The target is a DUF2141 domain-containing protein.

Target sequence: MKLAIAAMVLGSASPAVASDLTLDIATPGRGGAIAVAVYSDAAAFRRGEGALMMRTVPCNGTGTTAVVLKGLPPGRYAVAAFHDTDGDGDLSLWPIGVPKEAYGFSNNARGRFGPPPFEAAAIDLPAGGIRRAIALR

Starting binder sequence: QRFAPQYPGDAGTRAGARALVERFARELAAETGKTIDIDEVLREFDELWDELTDLQDIFERVIELAQ

The two are predicted to dock like this:
């Protein structure tokens, strides 16, 4: 009889199962890539730096591109995305900080001036996964 | 990598946002060679401010005003 059996009975249901976050990203234009960043930290999200996870996928036209983010534990996340039209991996800005490329956030949240608050963009990712749409503009 | 706008100063205030909108209009005119009536831009900002929920909307309006 293995003593590990007693440990399995007591609190054995650890919720360490990774979950999929599927994003349907709508873009206004063709070409380039779609860059996606996932944040669990509100300060990092507000800065637009220090993402927990990043993915870049080819844009397939003016339609919607599915981006699947795997390996996230169930939890609360905010997503930022942009249409990387020149493929350089950064949101292109005018010198004064205004975006030149279409961008967006989870829940289609927008801030009056800059990124929205984390709570406005927050998605609760369950163990069974979730699917959300983001429209870039 | 950068995933968000980077607005300068304390642009969360009306005065700061107004200055930013003016700077954007001047930079857009310089880069595109188009003519933009700055006084018209600022009049529209003043009329829209109380109902404005996203500065992106006024930046798009400035682009529309560019000749």
């Amino acid at each position: 009889m293995k003593l590990a059996i007693a440990a399995m009975v007591l609190g054995s249901a650890s919720p360490a199962v990774a979950s999929d976050l599927t994003l349907d990203i709508a873009t206004p234009g063709r070409g380039g890539a779609i860059a996606v960043a996932v944040y669990s930290d509100a300060a990092a999200f507000r800065r637009g730096e220090g993402a927990l996870m990043m993915r870049t996928v080819p844009c397939n036209g003016t339609g919607t591109t599915a981006v699947v983010l795997k390996g996230l534990p169930p939890g609360r996340y905010a997503v930022a995305a942009f249409h990387d039209t020149d493929g350089d991996g950064d949101l292109s800005l005018w010198p004064i900080g205004v975006p030149k490329e279409a961008y967006g956030f989870s829940n289609n949240a927008r801030g009056r001036f800059g990124p929205p608050p984390f709570e406005a963009a927050a998605i609760d990712l369950p163990a069974g996964g979730i699917r959300r749409a983001i429209a870039l503009r | 990598q950068r995933f968000a706008p980077q607005y300068p100063g304390d642009a969360g205030t009306r005065a700061g946002a107004r200055a930013l909108v003016e700077r954007f209009a001047r930079e857009l005119a310089a880069e595109t060679g188009k003519t933009i009536d700055i006084d018209e831009v600022l009049r529209e900002f003043d009329e829209l401010w109380d109902e404005l929920t996203d500065l992106q909307d006024i930046f798009e309006r400035v682009i529309e005003l560019a000749q």

All structures and outcomes here come from comparing computed predictions, and none is measured.

## Candidate 1: A4Y

A4, in the binder's N-terminal loop, rests against the target's P115. With A4Y, the binder is predicted to far outperform the starting design, and it becomes the running best.

The tyrosine keeps P115, reaches the target's Y39, F45, G48, A80, Y103 and F105, and hydrogen bonds to the backbone of F45 and G48. It likely fills an aromatic pocket that alanine leaves mostly empty, burying its ring while its hydroxyl finds polar partners.

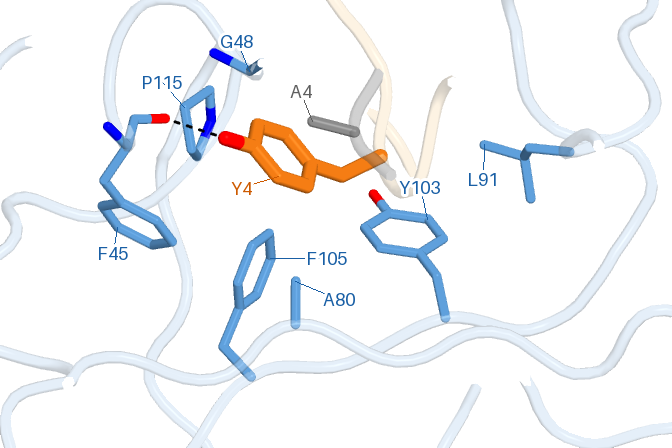
A4Y, with the old side chain in gray, the new one in orange, and target residues including F45, Y103 and P115 in blue. Here and below, any dashes link polar atoms that lie close in one sampled model; only those that persist from model to model count as bonds in the text.

## Candidate 2: G12K+L52G

In the binder's loops, G12 grazes the target's F113, and the backbone of L52 hydrogen bonds to the target's R112. Predicted binding improves, and both replacements carry forward.

K12 lies against F113, while G52 keeps the backbone bond and the binder's T53 adds another to R112. Lysine's long hydrocarbon stem may cover the ring, or glycine may let its loop settle, but their effects can't be separated.

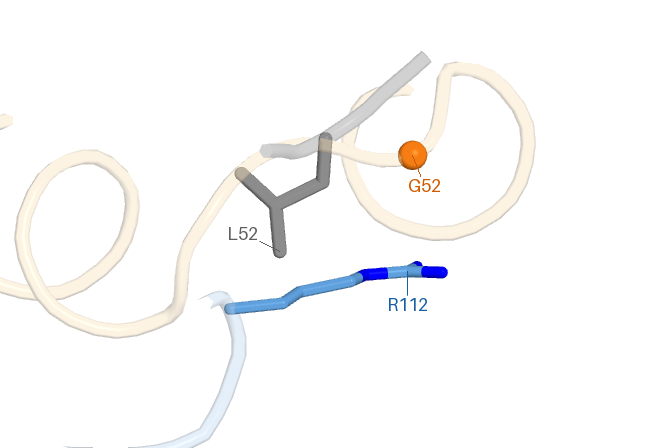
L52G beside the target's R112.

## Candidate 3: R2N+D54P

The binder's R2 lightly contacts the target's F82, L91 and L93. Its D54 forms a salt bridge with the target's R110 and leans on R112. With these replacements, the complex is expected to form far less readily, so the running best stays.

N2 no longer reaches L93, and P54 keeps R112 but gives up the salt bridge. The binder's Y4 also loses some pocket contacts. Either replacement could be responsible.

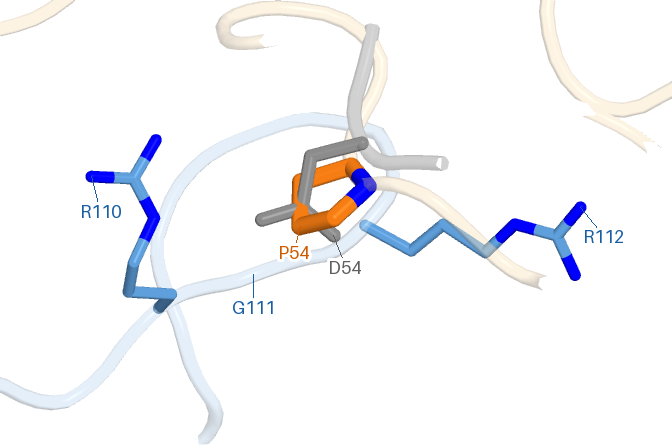
D54P beside the target's R110, G111 and R112.

## Candidate 4: L20F+I36V

L20, on the binder's first helix, touches the target's I96, while the binder's I36 has no lasting target contact. This candidate is predicted to fall far short of the running best and is dropped.

F20 reaches both I96 and V98 on the target, and V36 still has no partner there. The binder loses G52's bond to the target's R112 and F59's contact with I96, but the contacts don't clearly explain so large a drop.

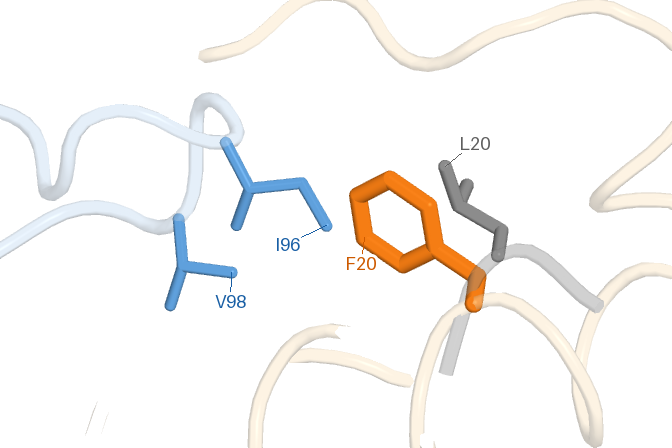
L20F beside the target's I96 and V98.

## Candidate 5: Q6F+Q56G

The binder's Q6 hydrogen bonds to the target backbone at R46 and R47, and its Q56 bonds to the target's Y103. Predicted binding is about unchanged, and neither replacement is kept.

F6 lies against the target's R46, R47, G48 and P115, while G56 makes no stable contact. The added nonpolar contact may offset the lost hydrogen bonds, or neither position may matter much.

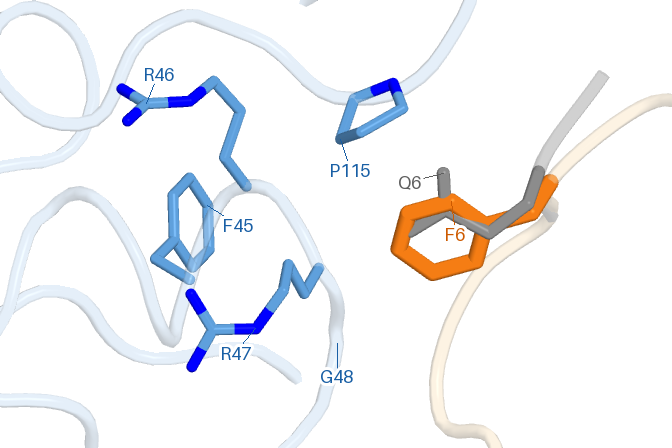
Q6F among the target's R46, R47, G48 and P115.

## Candidate 6: A11V+L20F+T53N

The binder's A11 brushes the target's F113, its L20 touches the target's I96, and its T53 backbone bonds to the target's R112. The complex is expected to form more readily, making this the running best.

F20 spans I96 and V98, V11 still only brushes F113, and N53 keeps the backbone bond. The binder's E27 gains a hydrogen bond to the I96 backbone. L20F also appears in candidate 4, so its companions seem to matter: I36V may be costly there, or V11 or N53 helpful here.

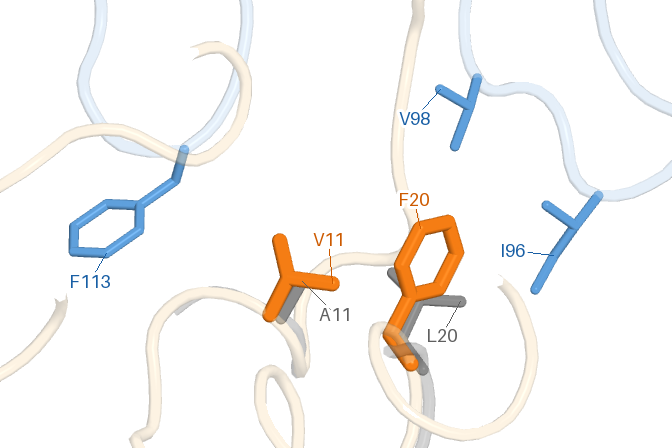
L20F and A11V with the target's I96, V98 and F113.

## Candidate 7: F3Y+F20I

The binder's F3 sits on the target's A35, V36, A37, M54, A80 and F82, and its F20 covers the target's I96 and V98. The candidate is predicted to underperform the running best and is set aside.

Y3 loses A80, and I20 retains only a faint contact with I96. A hydroxyl may be unwelcome on the greasy patch around position 3, and isoleucine may be too short to stand in for the ring at 20.

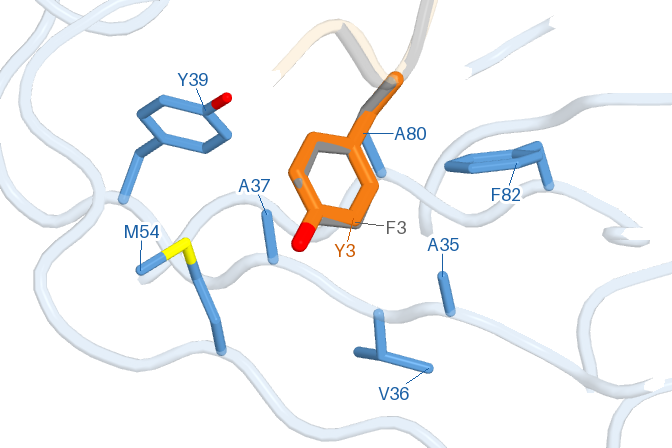
F3Y against the target's A35, A37, M54, A80 and F82.

## Candidate 8: L28M+N53D+D57W

The binder's L28 touches the target's W94, its N53 backbone bonds to the target's R112, and its D57 forms salt bridges with the target's R110 and R137. Computed binding weakens sharply, and the running best stands.

M28 adds the target's P95 and D53 keeps the backbone bond, but W57 merely rests on R137. Losing a negative charge between the arginines is a plausible cause, though it isn't tested alone.

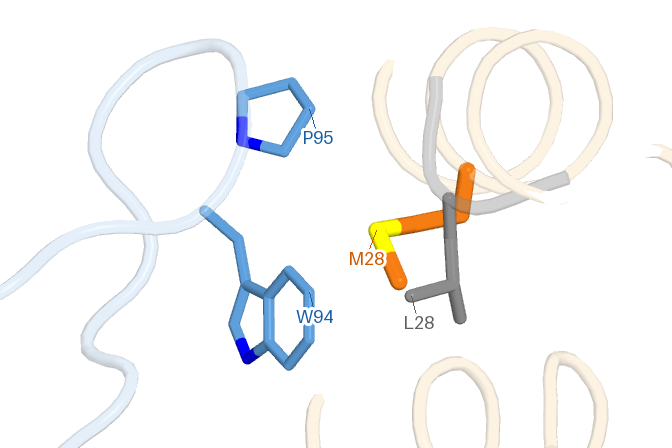
L28M beside the target's W94 and P95.

## Candidate 9: E27L

E27, on the binder's first helix, touches the target's P95 and I96 and hydrogen bonds to the I96 backbone. With E27L, the complex is predicted to form less readily, so glutamate stays.

Leucine keeps only P95, and the binder's F20 slips off the target's V98. Even a hydrophobic loop exposes polar backbone groups, and this one seems to favor a side chain that can bond to them.

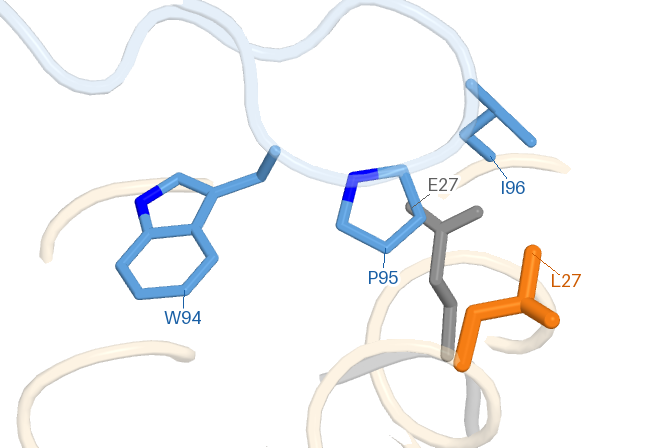
E27L beside the target's W94, P95 and I96.

## Candidate 10: E51N+D54P

E51, on the binder's second helix, has no consistent target contact. The binder's D54 pairs with the target's R110 and touches R112. This candidate is predicted to outperform the running best and takes its place.

N51 stays clear of the target. P54 nestles against R110 and R112, and the binder's Q56 gains a hydrogen bond to R110. Proline may stiffen the turn into the third helix, though E51N could contribute. The result also casts suspicion on R2N in candidate 3.

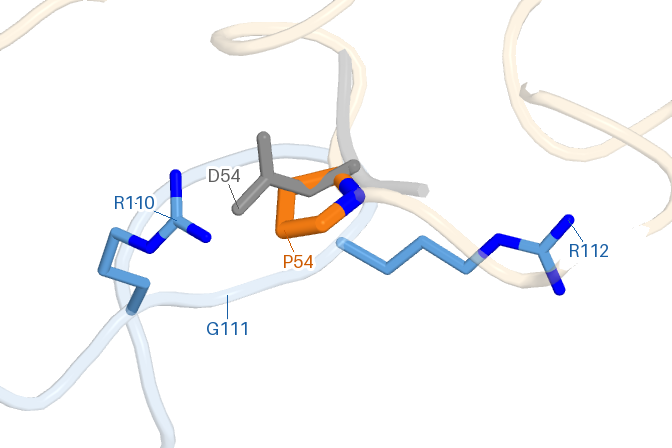
D54P with the target's R110, G111 and R112.

## Candidate 11: V11A+N53T+P54D

These replacements all restore starting residues. The binder's V11 and N53 skim the target's F113 and R112 respectively, and its P54 rests on the target's R110 and R112. Predicted binding is much weaker, so none is kept.

T53 regains its backbone bond and D54 its salt bridge, while A11 still skims F113. However, the binder's first helix loses contacts with the target's W94, I96 and V98. The reverted loop positions may help set how the whole binder sits.

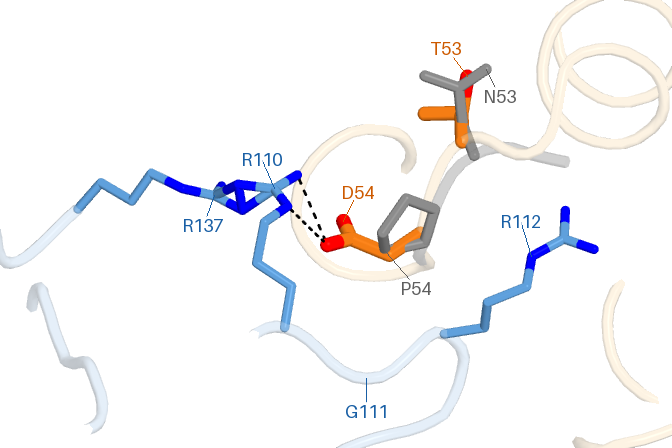
P54D and N53T near the target's R110, R112 and R137.

## Candidate 12: Q6Y+E27V+N53Y

The binder's Q6 bonds to the target backbone at R46 and R47, its E27 does so at I96, and its N53 grazes the target's R112. The complex is expected to form far less readily, and the running best is retained.

Y6 keeps the backbone bonds and adds the target's G48, while Y53 remains peripheral. V27 holds only the target's P95. That loss echoes E27L and probably explains part of the decline.

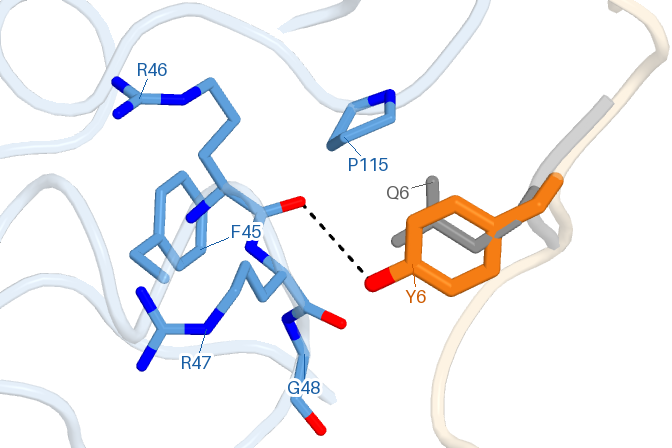
Q6Y beside the target's R46, R47 and G48.

## Candidate 13: V11S

The binder's V11 makes only glancing contact with the target's F113. With V11S, the binder is predicted to perform far below the running best, so valine stays.

Serine's contact is similarly faint, but the binder's P54 and Q56 both lose their hold on the target's R110. Direct contacts at position 11 don't explain the result. Valine's branched, nonpolar side chain may support the loop's shape, which would also fit the results with alanine.

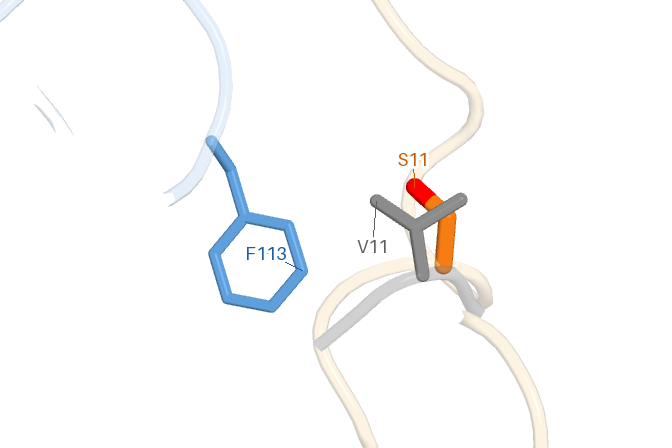
V11S beside the target's F113.

## Candidate 14: R23Q+E31K+F59I

The binder's R23 brushes the target's I96, while its E31 and F59 lie against the target's W94 and V98 respectively. Modelled binding drops steeply, and the candidate is discarded.

Q23 settles on I96, K31 shifts from W94 to the target's P95, and I59 keeps V98. The binder's E27 loses its backbone bond and Y4 loses some pocket contacts. The helices may have shifted, but no single replacement can be blamed.

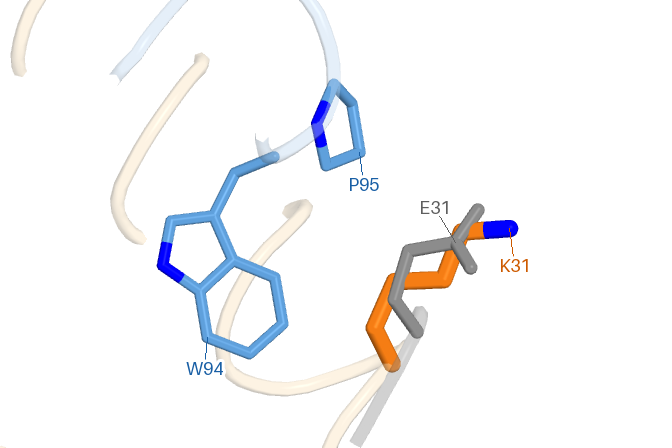
E31K beside the target's W94 and P95.

## Candidate 15: E27M+F59L+E60S

The binder's E27 bonds to the target's I96 backbone, its F59 touches the target's V98, and its E60 forms a salt bridge with the target's R137. The complex is predicted to form less readily, so nothing carries forward.

M27 touches the target's W94 and P95, L59 keeps V98, and S60 loses R137. Giving up both the hydrogen bond and the salt bridge is the likely cost.

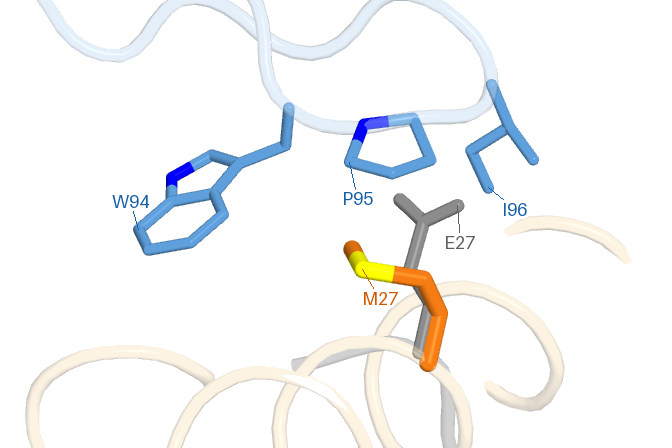
E27M beside the target's W94, P95 and I96.

## Candidate 16: K12M+F24M

The binder's K12 lies against the target's F113, and its F24 spans the target's W94, I96 and V98. The candidate is predicted to trail the running best by a wide margin and is dropped.

M12 keeps F113, but M24 loses W94, and the binder's Y4 again sheds pocket contacts. Flexible methionine may be a poor substitute for a broad ring, although removing lysine's charge could also matter.

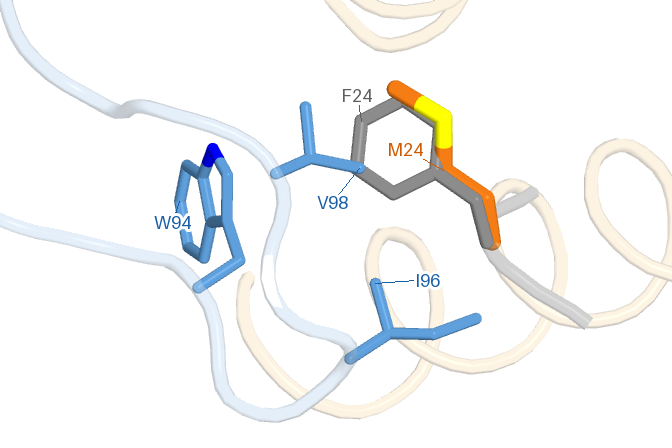
F24M beside the target's W94, I96 and V98.

## What this target wants

The best design overall is candidate 10, which carries A4Y+A11V+G12K+L20F+E51N+L52G+T53N+D54P. It is predicted to bind far better than the start, with a confidently modelled interface.

Final binder sequence: QRFYPQYPGDVKTRAGARAFVERFARELAAETGKTIDIDEVLREFDELWDNGNPLQDIFERVIELAQ

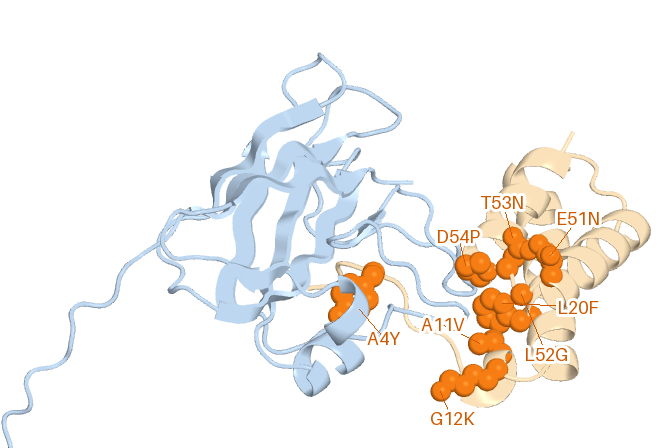
The final complex, with the target in pale blue, the binder in pale orange, and side chains that differ from the start as orange spheres.

The predictions most clearly favor tyrosine at binder position 4, where it fills the target's aromatic pocket and bonds to the backbone. Next to it, they lean toward keeping R2 and F3. They also strongly prefer valine to serine at position 11, despite its slight contact with the target.

Against the target's W94–V98 loop, the favored binder presents large hydrophobic side chains at F20, F24, L28 and F59, with E27 supplying a hydrogen bond to the backbone. Near the target's R110, R112 and R137, it offers P54, backbone hydrogen bonds and the acidic D57 and E60. Apart from E27, these preferences rest on contacts and grouped replacements, so they are less certain.

The predictions argue against nonpolar side chains at binder position 27 and, more tentatively, against replacing the aromatic rings on the helices or removing the acids that face the target's arginines.